# Side-chain swaps in a minibinder against a mycobacterial cyclase

The target was a cyclase from Mycobacteriaceae, possibly one domain of a larger protein. The site combined loops with part of a strand and a helix.

Target sequence: MIQERIDIAVAARPETVLEVLKDVESVDGWLRPHLPAWPPVTSTMTVLECFDDGSPRLVRTISSTLGITDDSLTEYQWYPDGCRLTLLESRTLRHNVSRFTVIPDEPESRLTADISLDLKIRLPGLLERQLKKTQVGFVRSFQRALAAESARRESHS

Starting 63-residue minibinder: NWLRDAVFEVGDELMEQGDVELFIEIARALYYMFAPPGATKEEIEKEIDKVIDEYFEDYKKRN

Modelled complex:
């Protein structure tokens, strides 16, 4: 079981950060520049279902890490200040819960990610350690990318 | 060879689950992650093909 907390500053108002969080299908357009060259990671997110207010409810993610592919299904819960993502199905993960919290830091924000995950498969210790490090690094990259996109949208509003 | 042993251990688990594709993907990830410094892609791919072939030969003998 991995449990990590990652907190970053975001040069945007909380409502802007939340709007970017909800715009799940845009991730493919702004995430890639923030991913490291190694290990290779790809990820494509598709919203399958929304709540009545248009916020994503079910999201399918097709991903590859070091050539290990996954096709996962995640359920969103939305709060006034963020969301919780709960894994429903995955090829490689037994458990994955993420909580994103947007905290006012006027005139800007902070974004906190609390993540926990566990693998379905016992792996050799060095591979397991590397994949866990890669997953934490992915969340850091995602948060940086989200912060950059939020700042970009703020400058155009 | 601990890489070969790791592939065989993962193979037995994933063949029990029926996910041959995931087994091959993990075997490839193992060999690329722990490739000797200076190994070419061609050399790494040959080692991967060899270990996968060895695994399936061993699997066939046991089943």
């Amino acid at each position: 079981m991995i449990q990590e907390r990652i907190d970053i500053a975001v040069a945007a108002r909380p409502e802007t950060v939340l709007e970017v969080l909800k715009d799940v299908e845009s991730v493919d357009g702004w995430l890639r520049p923030h991913l490291p060259a190694w290990p290779p990671v790809t990820s494509t997110m598709t919203v399958l279902e929304c709540f009545d207010d248009g916020s994503p409810r079910l999201v399918r993610t097709i991903s590859s890490t070091l050539g290990i592919t996954d096709d996962s299904l995640t359920e969103y819960q939305w709060y006034p200040d963020g969301c919780r993502l709960t894994l429903l199905e995955s090829r490689t993960l037994r458990h994955n819960v993420s909580r994103f919290t947007v905290i006012p830091d006027e005139p800007e924000s902070r974004l906190t990610a609390d993540i926990s995950l566990d693998l379905k498969i016992r792996l050799p210790g060095l591979l397991e350690r590397q994949l866990k490090k890669t997953q934490v690094g992915f969340v850091r990259s995602f948060q940086r990318a989200l912060a950059a996109e939020s700042a970009r949208r703020e400058s155009h509003s | 060879n601990w890489l070969r042993d790791a592939v065989f251990e993962v193979g037995d688990e994933l063949m029990e689950q029926g996910d041959v594709e995931l087994f091959i993907e993990i075997a490839r990830a193992l060999y690329y992650m722990f490739a000797p410094p200076g190994a070419t892609k061609e050399e790494i791919e040959k080692e991967i093909d060899k270990v996968i072939d060895e695994y399936f030969e061993d699997y066939k003998k046991r089943n």

The site offered nonpolar side chains, including L66, I68, I121, L126 and L127, alongside polar T69, R91 and Q130. The binder met it mainly with its first two helices. All structures and binding outcomes here were computed, not measured. Each mutant was built from and compared with the running best, initially the starting design. Swaps always refer to binder residues.

## 1. D19S

Binder loop residue D19 formed a salt bridge with target R91. With serine there, the modelled interface deteriorated. S19 kept no steady contact, probably because a short, neutral side chain could not replace the charge pairing.

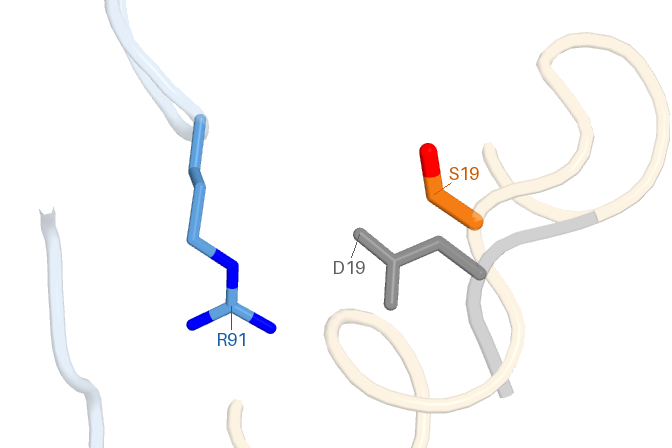
D19S beside target R91, with the old side chain gray, the new one orange and target residues blue. Dashes in these pictures mark polar contacts in a single prediction; the description keeps to bonds found in a majority of the models.

## 2. L22Q and E25V

In helix 2, L22 rested against target R91 and I121. E25 lay against target I68 and T69, hydrogen-bonded to T69, including its backbone, and formed a salt bridge with R91. The modelled interface deteriorated sharply, and the binder could not be placed reliably. Lost nonpolar contact, lost hydrogen bonds or both may have been responsible.

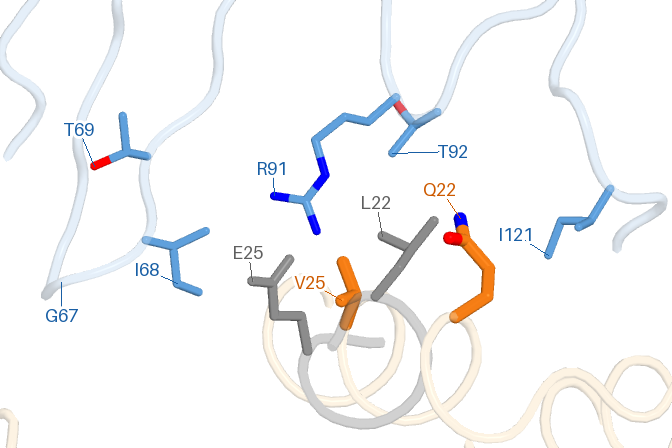
L22Q and E25V with target I68, T69, R91 and I121.

## 3. M33N

M33, farther along helix 2, contacted target L66 and Q130. Asparagine caused the modelled interface to deteriorate, leaving the pose uncertain. It is shorter and more polar than methionine and probably covered this partly hydrophobic patch poorly.

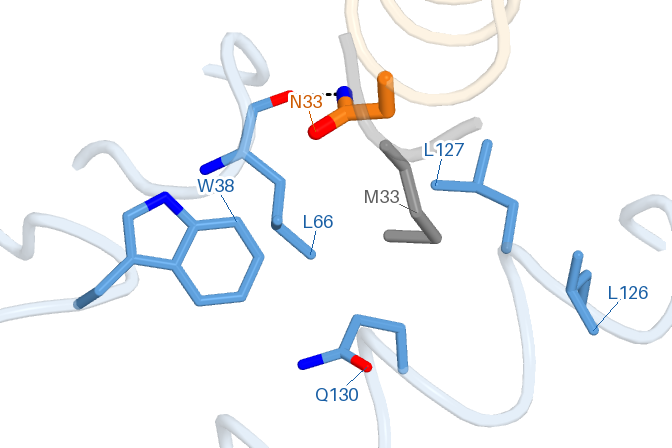
M33N with target W38, L66, L127 and Q130.

## 4. E25W, L30M and F34Y

All three swaps fell in helix 2, where E25 bonded to target T69 and R91, L30 leaned on target L127 and F34 grazed it. A large deterioration of the modelled interface followed, with no dependable pose. Tryptophan could not reproduce the bonding of glutamate, though its share of the loss was not isolated.

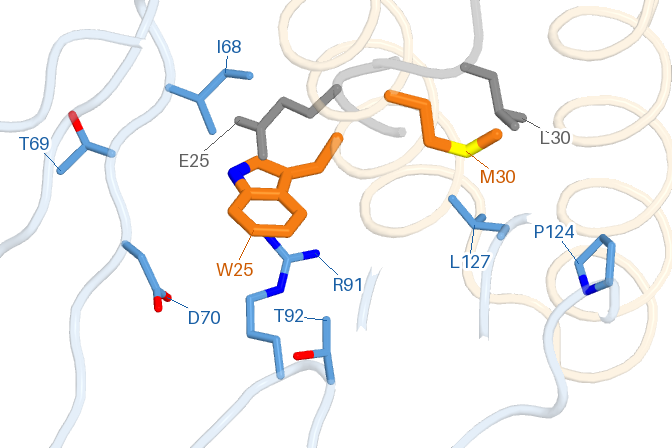
E25W and L30M with target T69, R91, P124 and L127.

## 5. D19S and E21P

This mutant replaced D19, the salt-bridge partner of target R91, and E21, which only brushed that arginine from helix 2. The modelled interface deteriorated and no clear pose emerged. D19S had been unfavorable alone, so any added effect of proline on the helix remained uncertain.

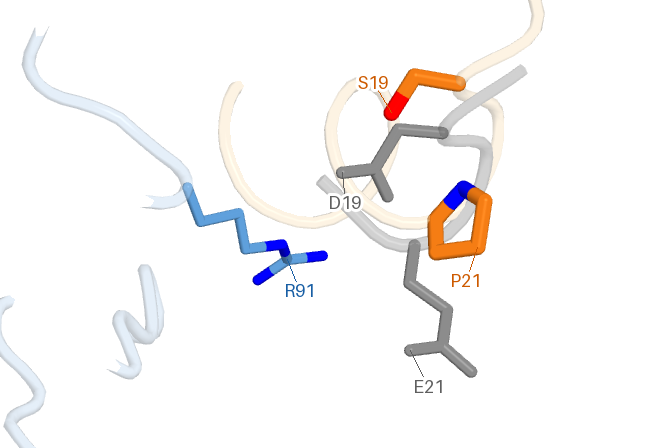
E21P and D19S beside target R91.

## 6. V10F

V10 in helix 1 made marginal contact with target L123. The modelled interface was essentially unchanged, and the swap was not kept. F10 settled against L123 while binder L22 lost target I121, so the gain and loss may have cancelled.

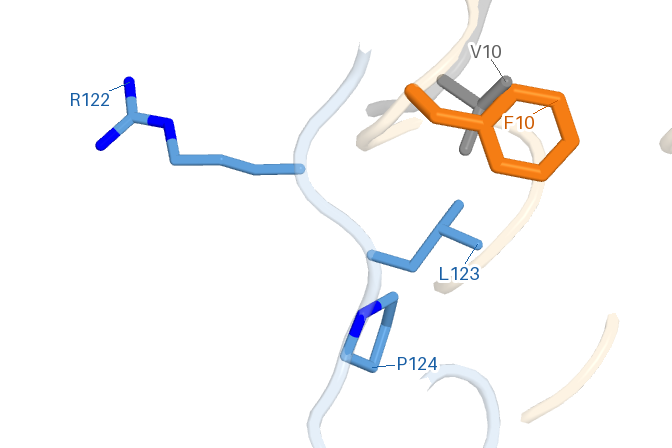
V10F with target R122, L123 and P124.

## 7. E9W, E25L and F34L

E9 in helix 1 had no steady partner, E25 bonded to target T69 and R91, and F34 skimmed target L127. Together the swaps made the modelled interface deteriorate severely. No trustworthy pose remained. Leucine's inability to form side-chain hydrogen bonds at position 25 was one possible cause.

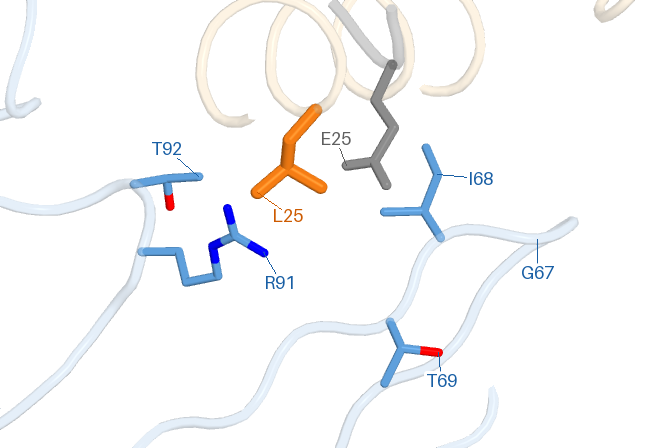
E25L with target I68, T69 and R91.

## 8. E21L

E21 sat at the edge of the interface, just reaching target R91. The modelled interface deteriorated. L21 was equally peripheral, while target I121 exchanged contact with binder L22 for V10. Removing a negative charge near the arginine may have mattered, although the contacts gave no clear explanation.

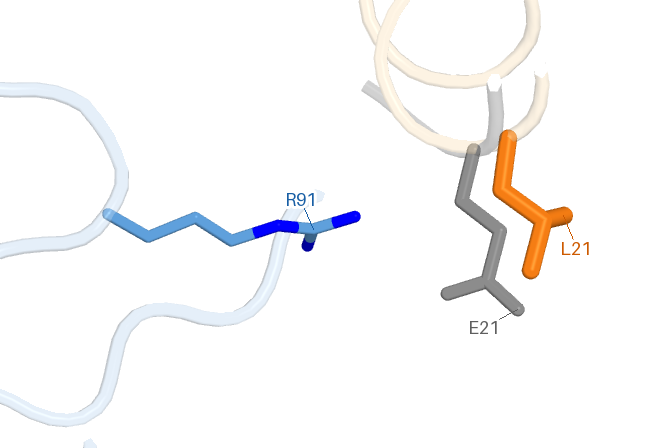
E21L beside target R91.

## 9. L14F and A29G

L14 in helix 1 touched target I121, and A29 in helix 2 nestled against target L66 and I68. This pair brought a steep deterioration in the modelled interface, and the binder's position became uncertain. Phenylalanine may have crowded I121, or glycine may have removed useful contact and loosened the helix.

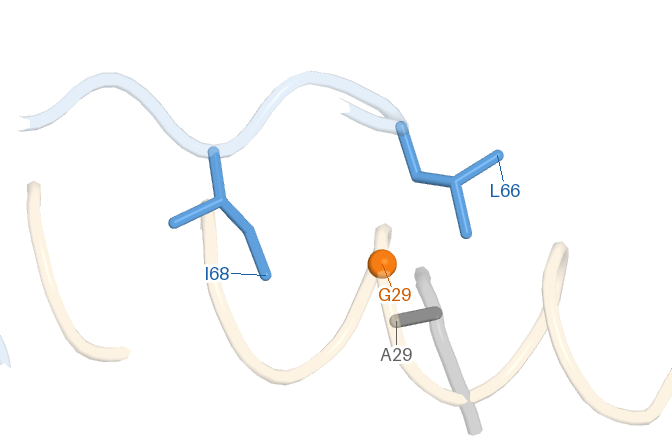
A29G with target L66 and I68.

## 10. L14M and E25F

L14 contacted target I121, while E25 linked target T69 and R91. The modelled interface deteriorated greatly, without a credible pose. Every nonpolar replacement of E25 so far had accompanied a large loss, suggesting a need for polar bonding, although none was tested alone.

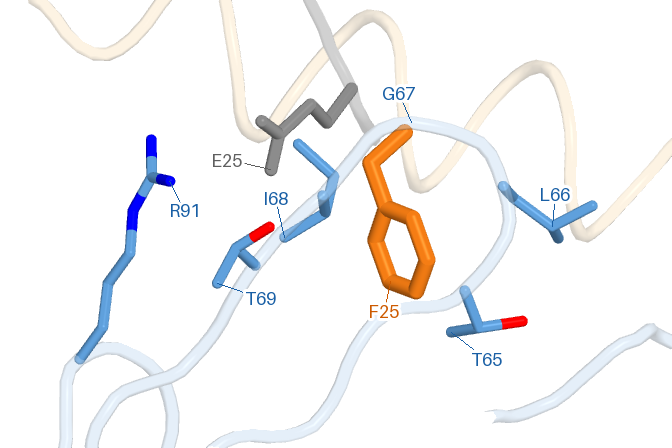
E25F with target I68, T69 and R91.

## 11. L22E

L22 lay against target R91 and I121. This single swap was enough for the modelled interface to deteriorate sharply. No reliable pose was found, despite the chance of pairing glutamate with arginine. As the earlier L22Q mutant had hinted, the position probably needed a nonpolar side chain.

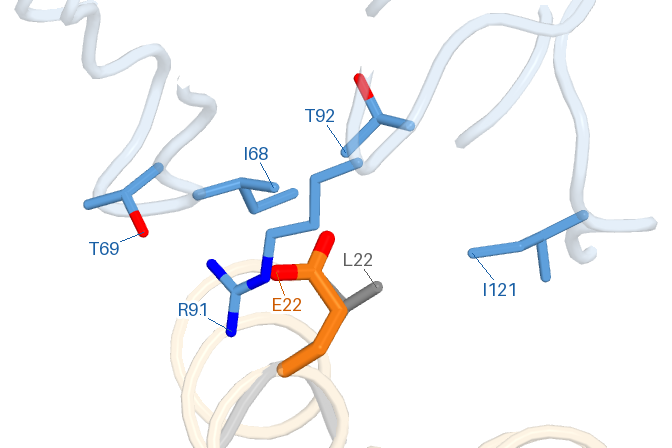
L22E laid onto the earlier design's pose, with target I68, R91, T92 and I121.

## 12. E25Q

E25 held hydrogen bonds to target T69 and a salt bridge to R91. With glutamine, the modelled interface improved, and this mutant became the running best. Q25 still contacted I68 and hydrogen-bonded to T69 and its backbone, while a hydrogen bond to R91 replaced the salt bridge. Binder E21 gained a salt bridge to R91, and L22 lost target I121. The amide probably preserved the polar network while freeing the arginine for E21.

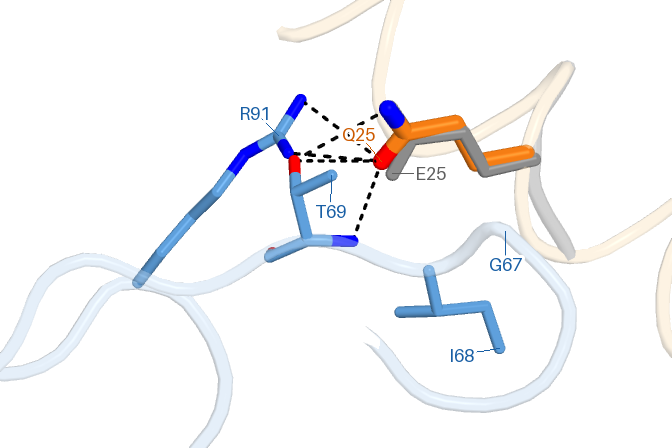
E25Q with target I68, T69 and R91.

## 13. I26L and M33R

In the running best, I26 in helix 2 met target I68, and M33 touched target W38, L127 and Q130. The modelled interface deteriorated heavily, leaving no convincing pose. A charge beside W38 and L127 may have been costly, but the altered branching at position 26 could also have contributed.

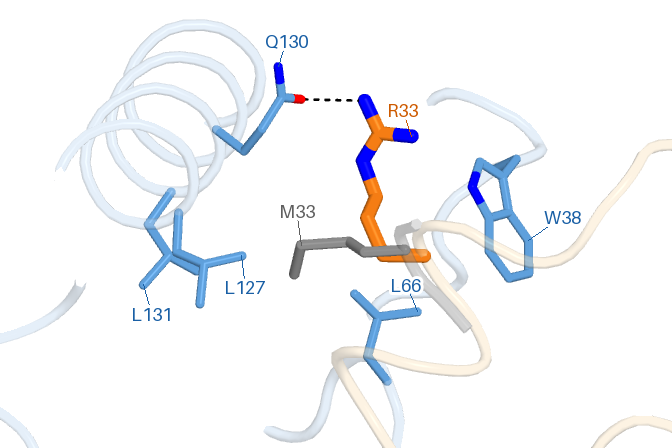
M33R with target W38, L66, L127 and Q130.

## 14. Q25P and F34M

Q25 hydrogen-bonded to target T69 and R91, and F34 now rested on target L126 and L127. The deterioration of the modelled interface was large, and placement was unreliable. Proline removed the bonding amide and may have distorted helix 2, while methionine gave up the aromatic ring. Their effects could not be separated.

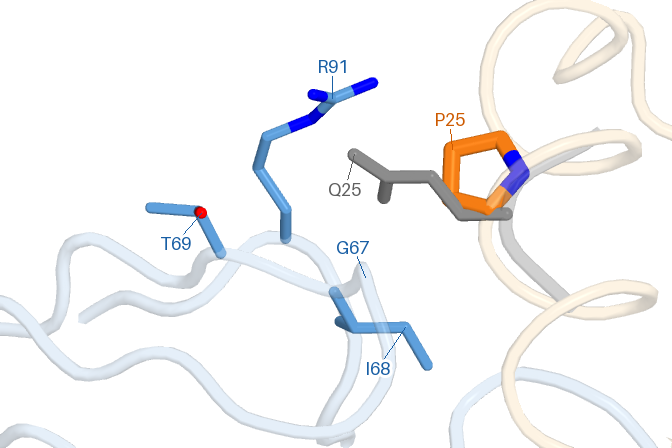
Q25P with target I68, T69 and R91.

## 15. L14M, D19Y and M33S

L14 contacted target I121, D19 paired with R91, and M33 covered W38, L127 and Q130. The modelled interface deteriorated drastically, with no well-defined pose. Losing the charge at 19 and making 33 small and polar both echoed earlier unfavorable single swaps, so several causes were plausible.

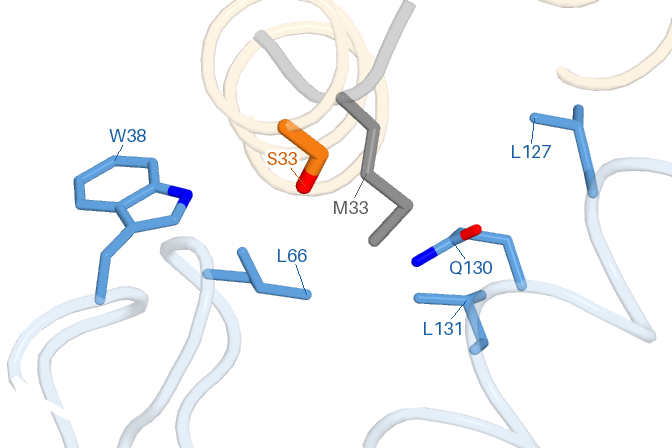
M33S with target W38, L66, L127 and Q130.

## 16. E13Q and L30Y

E13 in helix 1 touched target I121 and hydrogen-bonded to the backbone of R122, while L30 contacted target L127. The modelled interface improved greatly, and both swaps joined the running best.

Q13 kept the backbone bond and lay against R122. Y30 retained L127, added contact with target P124 and hydrogen-bonded to its backbone. Binder E9 also reached P124, whereas W2 lost target L126 and M33 lost L127. Tyrosine's ring and hydroxyl plausibly secured this target loop, but neither swap was tested alone.

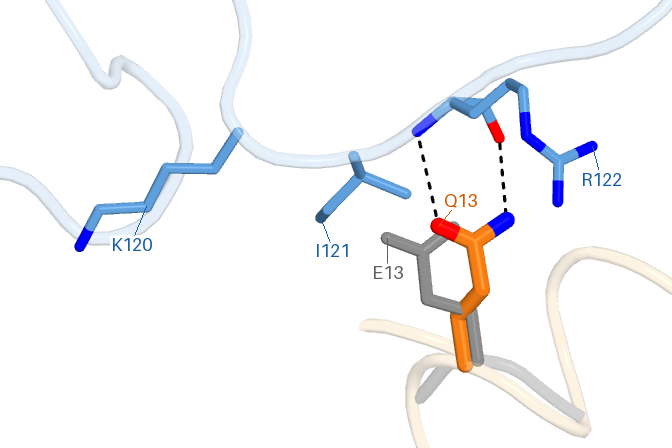
E13Q with target K120, I121 and R122.

## 17. N1S, Q17L and M33L

Terminal N1 had no steady contact, Q17 in helix 1 grazed target I121, and M33 touched target W38, L66 and Q130. The modelled interface improved, and all three swaps were carried forward. S1 remained free and L17 peripheral. L33 kept W38 and Q130 but not L66, and binder Q13 gained target I121. Leucine preserved nonpolar character at 33, though the contacts did not reveal which swap helped.

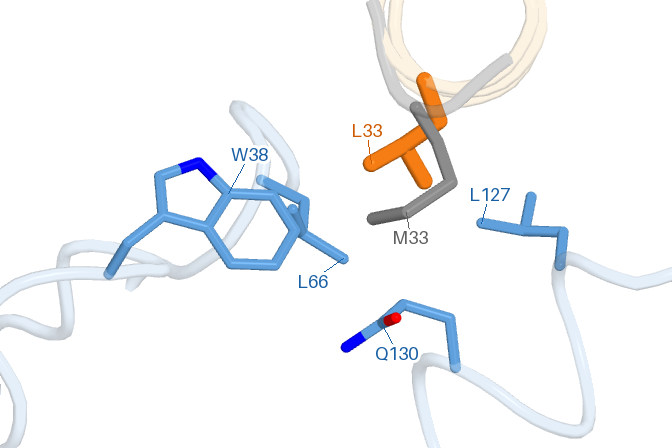
M33L with target W38, L66, L127 and Q130.

## Final design and target preferences

The best design overall carried N1S, E13Q, Q17L, E25Q, L30Y and M33L. Its modelled interface was confidently predicted and greatly improved over the start.

Final sequence: SWLRDAVFEVGDQLMELGDVELFIQIARAYYYLFAPPGATKEEIEKEIDKVIDEYFEDYKKRN

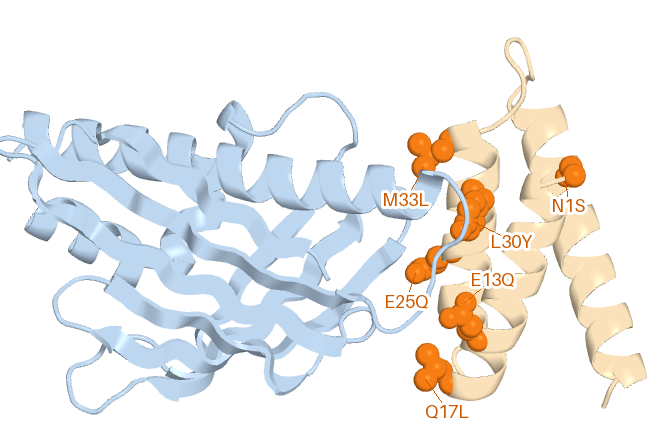
The final complex, with the target pale blue, the binder pale orange and side chains differing from the start as orange spheres.

Around target T69 and R91, the predictions favored polar partners: glutamine at binder position 25, and acidic residues at 19 and 21. Beside them, nonpolar L22 met target R91 and T92. Along the target loop from I121 to P124, they favored Q13 and Y30 as a pair, each combining close contact with a hydrogen bond to the target backbone.

The rest of the predicted interface was largely nonpolar. Binder L14 met target I121, I26 met I68 and L123, A29 met I68 and L127, L33 met W38 and Q130, and F34 met L126 and L127.

The predictions argued most directly against serine at 19, leucine at 21, glutamate at 22 and asparagine at 33. Less certainly, because the swaps came in combination, they disfavored nonpolar residues or proline at 25, glycine at 29, and arginine or serine at 33.